# Redesigning a minibinder against a Caenorhabditis DUF38 domain-containing protein

The target is a DUF38 domain-containing protein from Caenorhabditis.

Target sequence: MEFYARHQIAGLETYTISSLAPVAFAGLSHIDHLWFRNSQIDVIAMEAFHYLTNIDYIYFHKTKIGRIERKAFSKMYQIDHLYFKESIEIGMIESEAFSGSQIDELIMDGVTIESAHDTSLLNIDSENTIMKNCSIYLVPRKEENVIEFDDEQKIIEKEV

Starting binder sequence: MQKIDIKPKENGDYEITIKVDSKEELETAVHFLLSILASNKNKKTSKRLLKGIKEAVKEALKQ

Structure prediction before any mutation:
């Protein structure tokens, strides 16, 4: 009978950080619980949680997040629970933040998002994605009737 | 401004409110909500969410 000694990662408790970067979890092989409590995270960087696998809980609780960058939570596998609960404030969620992730249960409960891209929650493979008690402001799409030209391309076309 | 509020009802249904200033903003809000719907494998949750989305769109179109 093989017995694992669990590695308990406390994450953040009443702490402020400027960035949660991709290397923050490098070399960790057996994470049962990863939680961030009563904290402030200015940025969850691109690919910060990339390829994390076999985790029981990733839990944000009473935490302010300034920005969740593109693909910050992308391509995670076998995540049982990803929770954002109780007075979560998110300044911005960029496009495809969770894209390609397999999460049994994703819950957002008591979450305010000040600026969400409309694809920010696209392409999640989950049994349950639950949003309740949420207020979400979407990024306005810019109406573009103006053709954007690469100046180099336009100059080349006119050179003759 | 595009705002979506999502609240639970006692019966397990969703109360969704969409506040938008244009048809284009409504389409963006619907796209966002449908992405959440598409991520669910649970048919019961999906039916409740879809029902809430339909009701919210109907109310938004009355404006």
């Amino acid at each position: 009978m093989e017995f694992y000694a669990r590695h308990q990662i406390a994450g953040l408790e009443t702490y402020t950080i400027s960035s949660l970067a991709p290397v923050a979890f490098a070399g960790l092989s057996h994470i049962d619980h990863l939680w961030f409590r009563n904290s402030q995270i200015d940025v969850i960087a691109m690919e910060a949680f990339h390829y994390l696998t076999n985790i029981d809980y990733i839990y944000f609780h009473k935490t302010k997040i300034g920005r969740i960058e593109r693909k910050a939570f992308s391509k995670m596998y076998q995540i049982d629970h990803l929770y954002f609960k109780e007075s979560i404030e998110i300044g911005m969620i960029e496009s495809e933040a969770f894209s390609g992730s397999q999460i049994d249960e994703l819950i957002m409960d008591g979450v305010t998002i000040e600026s969400a891209h409309d694809t920010s929650l696209l392409n999640i493979d989950s049994e349950n994605t639950i949003m309740k008690n949420c207020s979400i402001y979407l990024v306005p799409r810019k109406e573009e009737n103006v053709i954007e030209f690469d100046d180099e391309q336009k100059i080349i076309e006119k050179e003759v | 401004m595009q705002k979506i509020d999502i609240k639970p009802k006692e019966n397990g249904d969703y109360e969704i409110t969409i506040k938008v200033d244009s048809k284009e903003e409504l389409e963006t809000a619907v796209h966002f909500l449908l992405s959440i719907l598409a991520s669910n494998k649970n048919k019961k949750t999906s039916k409740r969410l879809l029902k809430g989305i339909k009701e919210a769109v109907k109310e938004a179109l009355k404006q």

All structures and effects on binding described here are computed estimates, not measurements.

## Step 1: I36P

The I36P variant is dropped, as it is predicted to bind worse than the starting design. In the binder's first helix, I36 rests against target L121, T129 and M131, whereas proline reaches only L121. The hydrogen bonds of binder S39 rearrange, and binder H31 loses its bond to target D118. Proline lacks the backbone NH that a helix relies on, so it probably distorts this segment as well as covering less surface.

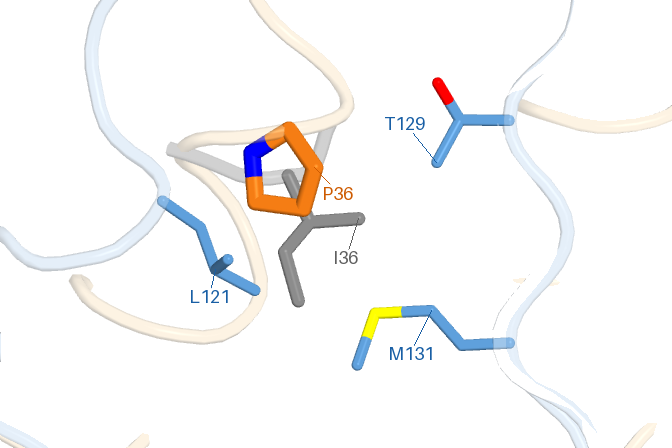
I36P beside target L121, T129 and M131, with the old side chain in gray, the new one in orange and target residues in blue. Only one of the repeated predictions is pictured each time, with dashes for its possible hydrogen bonds; the description keeps to bonds found in a majority of the models.

## Step 2: I6K

If you make I6K, predicted binding goes down sharply. In the binder's first strand, I6 lies against target M131 and pairs its backbone with target N133 and C134. Lysine holds no lasting contact, the binder shifts, and binder P8 leaves target K132 and N133. A charged group is probably too costly to bury beside the methionine.

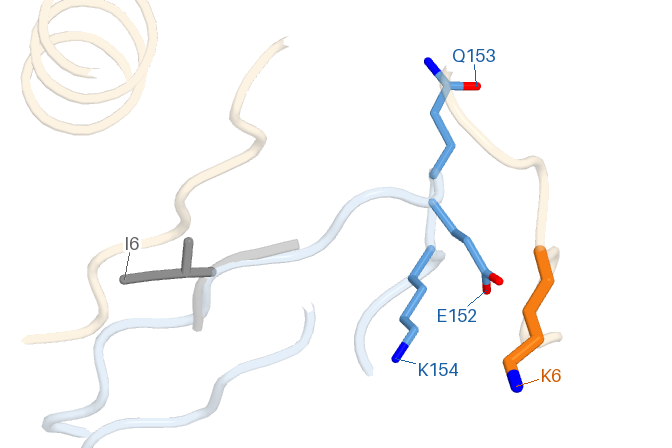
I6K, with the old binder overlaid on the new pose, and target E152, Q153 and K154.

## Step 3: D5A

For D5A, the predicted verdict is a greatly impaired binder. D5, also in the binder's first strand, hydrogen-bonds to target S135, while alanine only grazes target C134 and S135. The bond from binder K3 to target Y137 disappears too. A methyl group cannot accept a bond from serine, and the result suggests that this polar link helps secure the strand.

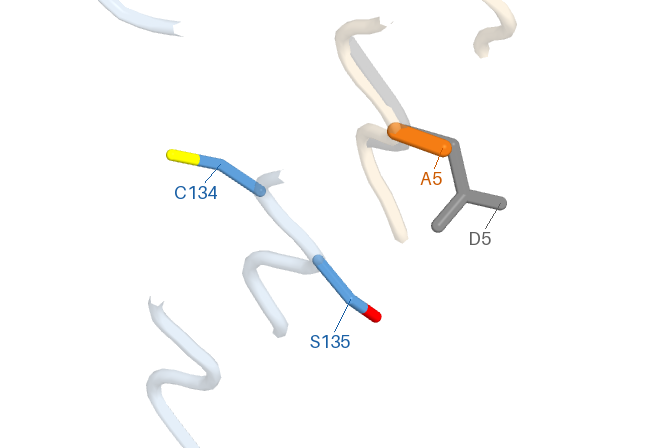
D5A beside target C134 and S135.

## Step 4: K3Q

When K3Q is introduced into the current lead, still the starting design, predicted binding declines. Binder K3 extends from the first strand to lie along target Y137 and hydrogen-bond to it. Glutamine does the same and adds a bond to target S135, so the contacts do not explain the decline. An added hydrogen bond is no guarantee of a better design.

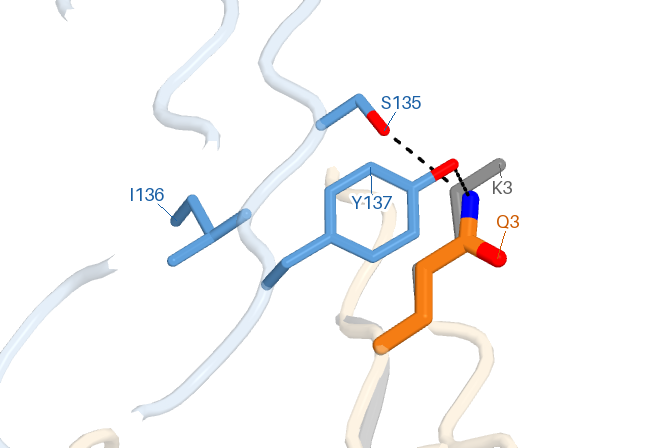
K3Q with target S135, I136 and Y137.

## Step 5: N42A

The N42A variant is set aside, with weaker predicted binding. At this binder loop position, both residues make a backbone hydrogen bond with target E127. The differences lie nearby: binder T45 loses its bond to target N128, while binder K41 gains a salt bridge to target E127. Asparagine may help shape the loop and place the helix that follows.

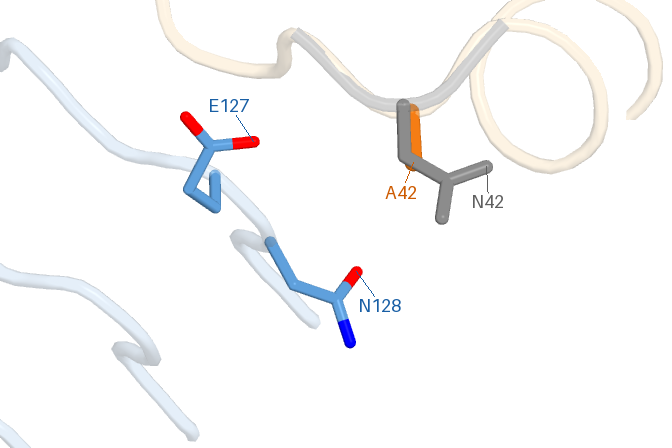
N42A near target E127 and N128.

## Step 6: E24A

If you make E24A, predicted binding stays put. E24, in the binder's first helix, only brushes target R141, and alanine has no persistent contact. Glutamate and arginine can attract strongly, but this pair seems too loosely associated to matter. The change is not kept.

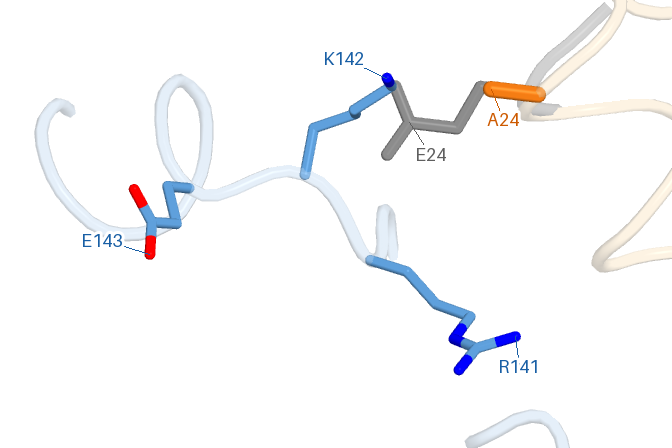
E24A with target R141, K142 and E143.

## Step 7: N40H

The computed verdict on N40H is a much weaker binder. Binder N40, in the loop after the first helix, nestles against target N128 and T129 and hydrogen-bonds to the T129 backbone. Histidine touches both residues but loses the bond, and binder K41 no longer rests against target S126. The bulkier ring probably cannot reproduce the geometry of the small amide.

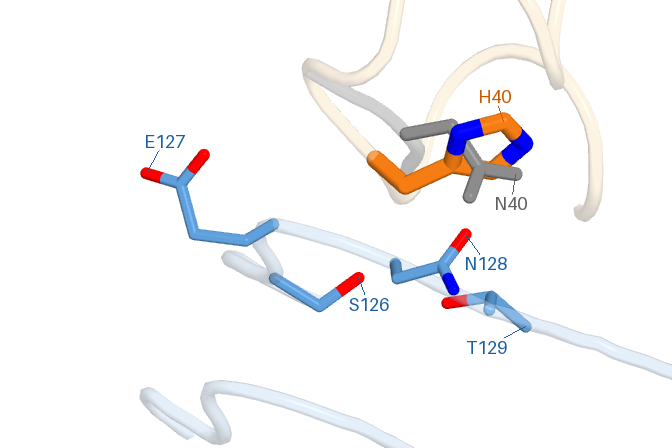
N40H beside target S126, E127, N128 and T129.

## Step 8: N40E

When N40E is introduced, predicted binding declines steeply. Glutamate retains a bond to the backbone of target T129 but no longer fits closely against that residue. Around it, binder S39, K41 and T45 lose hydrogen bonds to target T129, E127 and N128, respectively, although K41 gains a salt bridge to E127. Together with histidine, this suggests that the loop depends on asparagine's particular size and bonding pattern.

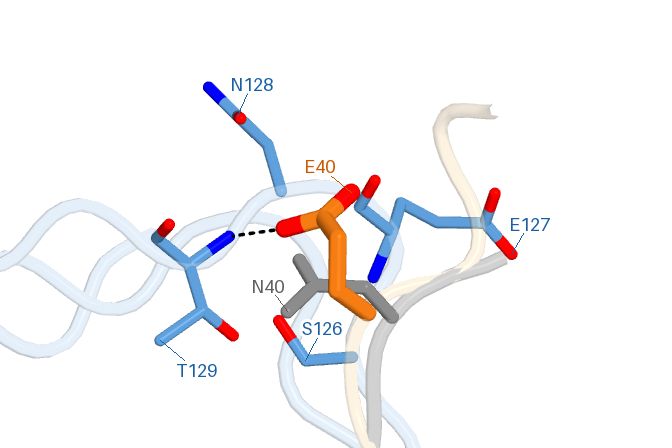
N40E, with the old binder overlaid on the new pose, and target S126 through T129.

## Step 9: Q2A

The Q2A variant is a keeper, predicted to bind better than the starting design. Near the binder's N terminus, glutamine and alanine both touch target L138 and pair with its backbone, so the contacts leave the gain unexplained. They do show that neither interaction needs the long polar side chain. The design carrying Q2A becomes the current lead.

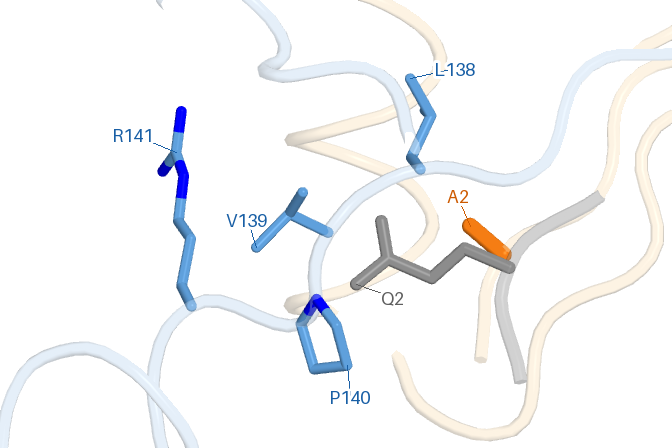
Q2A with target L138, V139, P140 and R141.

## Step 10: I4T

If you make I4T in the current lead, predicted binding goes down. Binder I4, in the first strand, pairs its backbone with target I136 and leans its side chain on target L138. Threonine preserves the pairing but loses L138, and binder I36 parts from target T129. Threonine suits strands, yet it is probably too small and polar to partner this leucine.

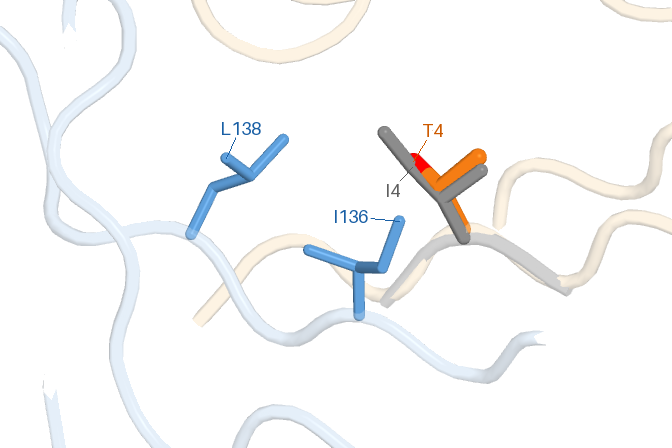
I4T, with the old binder overlaid on the new pose, and target I136 and L138.

## Step 11: K7E

For K7E, the predicted verdict is an equivalent binder. At this position in the binder's first strand, lysine and glutamate alike only skim target N133. That a charge reversal makes so little difference suggests that the side chain lies outside the working interface. The current lead keeps K7.

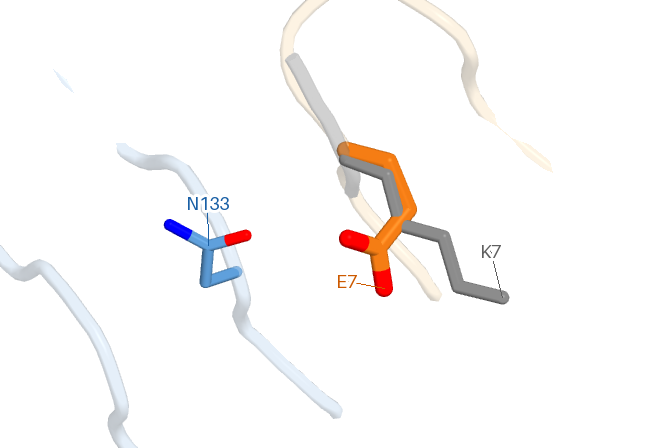
K7E near target N133.

## Step 12: K3R

When K3R is introduced, predicted binding holds steady. In the current lead, K3 lies along target Y137 without the hydrogen bond seen in the starting design. Arginine keeps the contact and restores the bond, with no evident benefit. As with glutamine, extra hydrogen bonding does not help, and the way a side chain covers the tyrosine ring may count for more. Lysine stays.

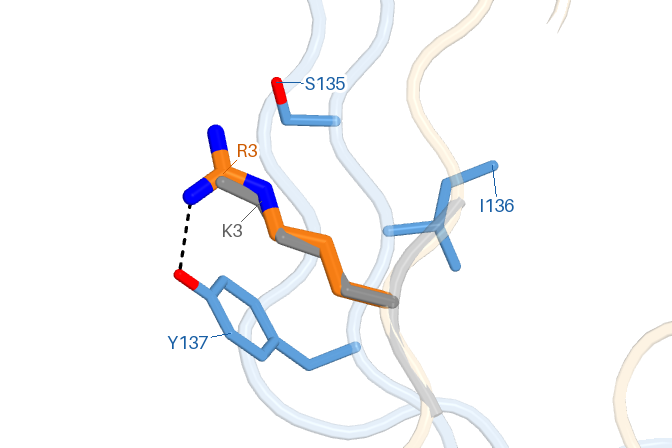
K3R beside target S135, I136 and Y137.

## Step 13: D5Y

The D5Y variant is discarded, since it is expected to bind worse. Tyrosine presses against target S135 in place of the hydrogen bond made by binder D5. Elsewhere, binder I36 loses touch with target T129, and binder K41 gains a salt bridge to target E127. Both alanine and tyrosine give up the bond to the serine, which supports the inference that it matters.

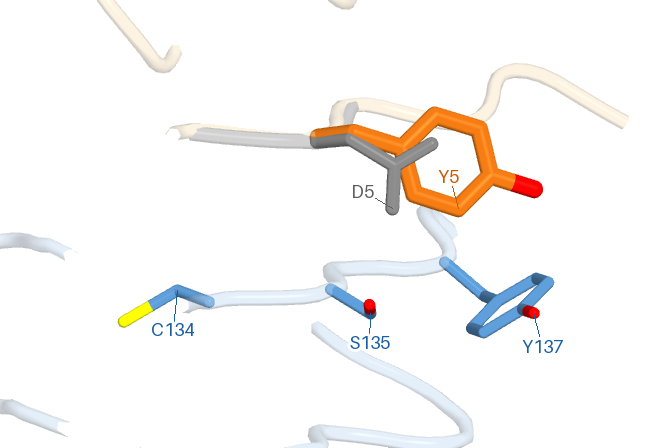
D5Y with target C134, S135 and Y137.

## Step 14: I4K

If you make I4K, predicted binding falls a long way. Lysine loses the hold that binder I4 has on target I136 and L138, and binder M1 and A2 release target Y137 and L138. The binder settles differently, with its Y14 and E15 meeting target F149 and D150. As the threonine result also implies, this site appears to need a hydrophobic side chain.

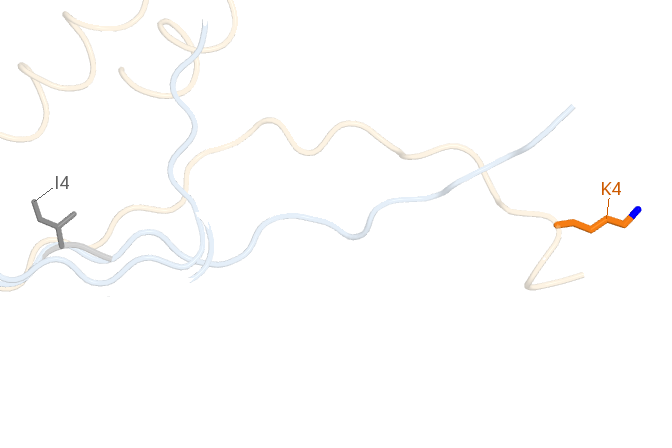
I4K, with the old binder overlaid on the new pose and no target residue near enough to draw.

## Step 15: G52A

The computed verdict on G52A is an improved binder. Neither residue at this position in the binder's second helix keeps contact with the target. Elsewhere, binder F32 reaches target M131 and binder H31 engages target R141 and I147, while binder S39 loses its backbone pairing with target S126. Alanine favors helices more than glycine does, so it may act indirectly by steadying the fold. G52A joins Q2A in the current lead.

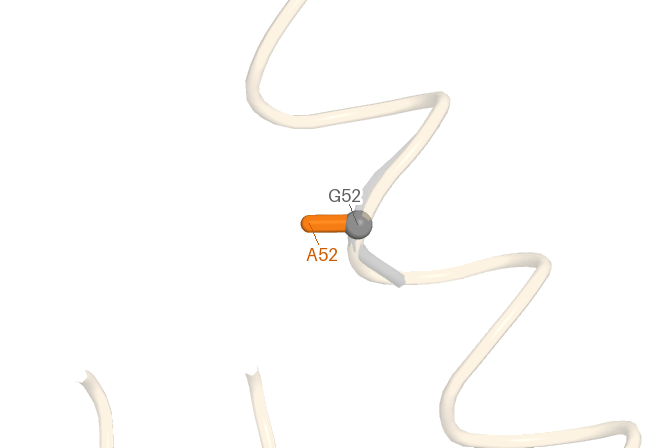
G52A, with the old binder overlaid on the new pose and no target residue near enough to draw.

## Step 16: F32I

When F32I is introduced, predicted binding declines severely. From the binder's first helix, F32 spans target D118, L121, M131, I136 and L138. Isoleucine retains only D118, and the binder moves on the target. Hydrophobic character alone seems insufficient: the broad aromatic ring probably bridges this largely nonpolar patch in a way that a shorter, branched side chain cannot.

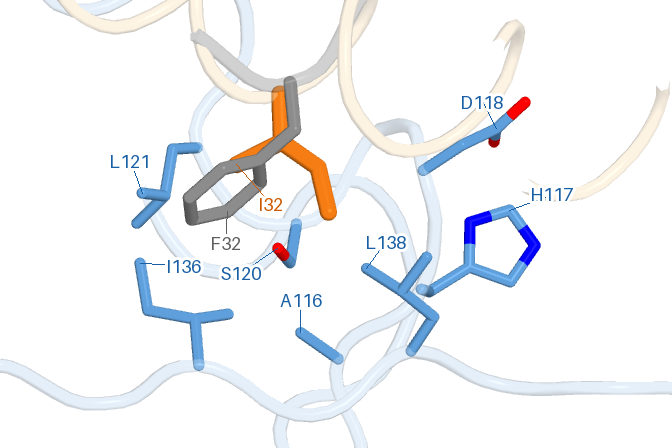
F32I among target residues including D118, L121, I136 and L138.

## Step 17: S39N

The S39N variant is kept, with stronger predicted binding. At the end of the binder's first helix, S39 touches target I124 and hydrogen-bonds to target S126 and T129. Asparagine gives up T129 but bonds to the backbone of target L121, N123 and I124 and regains backbone pairing with S126. Binder N42 also gains a bond to target N128. The amide probably reaches backbone groups that serine's short hydroxyl cannot. S39N joins Q2A and G52A.

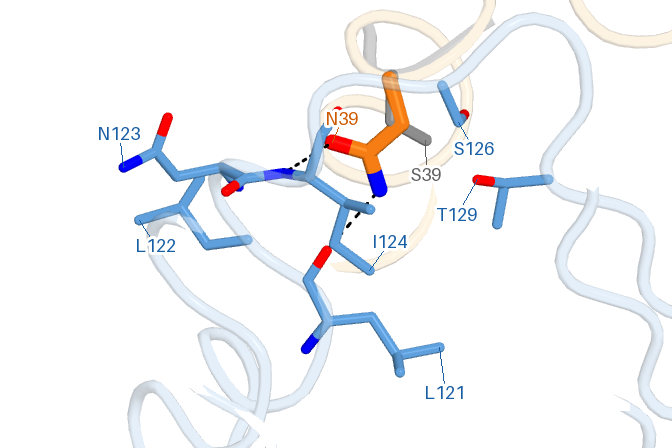
S39N with target L121, L122, N123, I124, S126 and T129.

## Step 18: T28D

If you make T28D, predicted binding stays about level. Binder T28, in the first helix, touches target D118 and L138 and hydrogen-bonds to target R141. Aspartate forms a salt bridge with R141, but it loses L138 and brings its negative charge close to D118. The attraction and its costs plausibly cancel, and threonine stays.

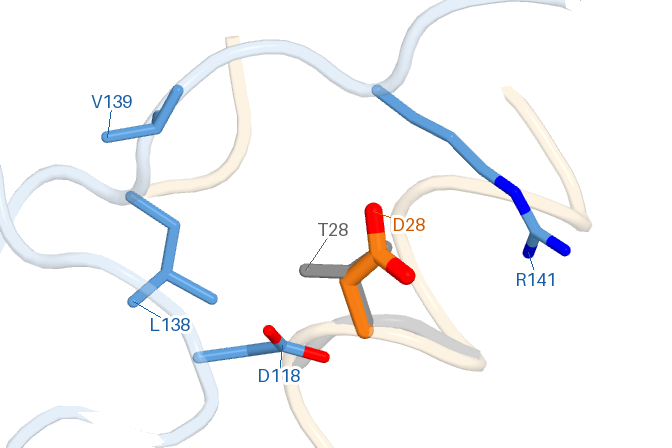
T28D beside target D118, L138, V139 and R141.

## Step 19: K3F

For K3F, the predicted verdict is a binder on a par with the current lead. Phenylalanine preserves the contact of binder K3 with target Y137 and also touches target S135. Positive charge therefore seems dispensable here, perhaps because an aromatic ring covers the tyrosine about as well as lysine or arginine does. The change is not carried forward.

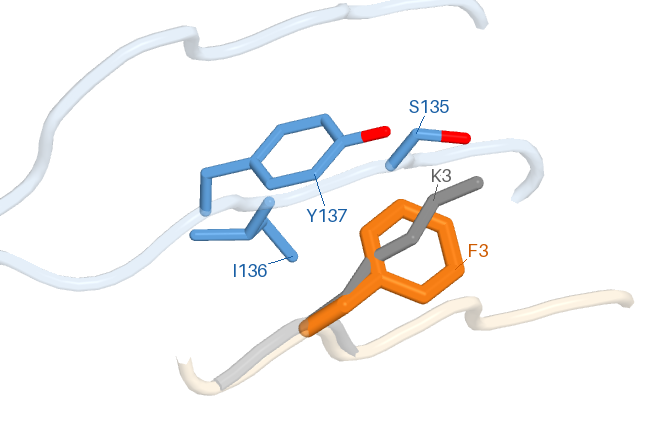
K3F with target S135, I136 and Y137.

## The final design

The best design carries Q2A, G52A and S39N. It is predicted to bind far better than the starting design, and its interface is modelled with confidence.

Final binder sequence: MAKIDIKPKENGDYEITIKVDSKEELETAVHFLLSILANNKNKKTSKRLLKAIKEAVKEALKQ

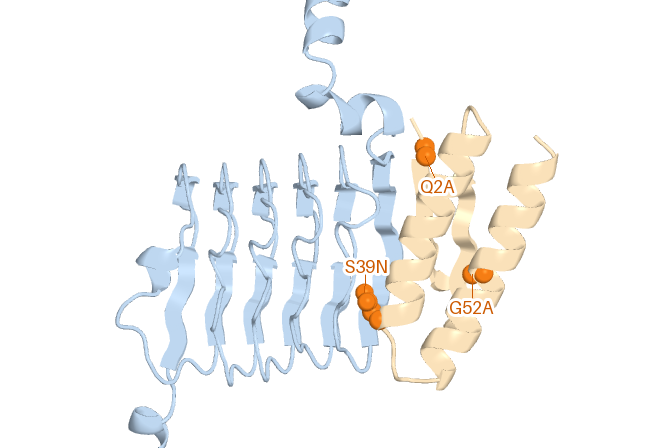
The whole final complex, with the target in pale blue, the binder in pale orange and side chains that differ from the start as orange spheres.

## What this target wants from a binder

The predictions favor a binder whose N-terminal segment pairs with the target backbone between N133 and L138. Along it, they favor hydrophobic isoleucines at binder positions 4 and 6, an aspartate at 5 to bond with target S135, and alanine over glutamine at 2. Binder position 3 accepts lysine, arginine or phenylalanine against target Y137, while glutamine fares worse.

In the binder's first helix, they favor aromatic F32 and aliphatic I36 over the nonpolar patch around target L121 and M131. Where that helix turns into a loop, asparagines at binder positions 39, 40 and 42 suit the backbone and polar groups of the target between L121 and T129. Away from the interface, alanine is preferred to glycine at binder position 52.

The changes to avoid in the binder, according to the predictions, are lysine at 4 or 6, threonine at 4, loss of the hydrogen bond at 5 or the ring at 32, proline at 36, larger side chains at 40 and alanine at 42. The charge changes tried at binder positions 7, 24 and 28 offer no predicted gain.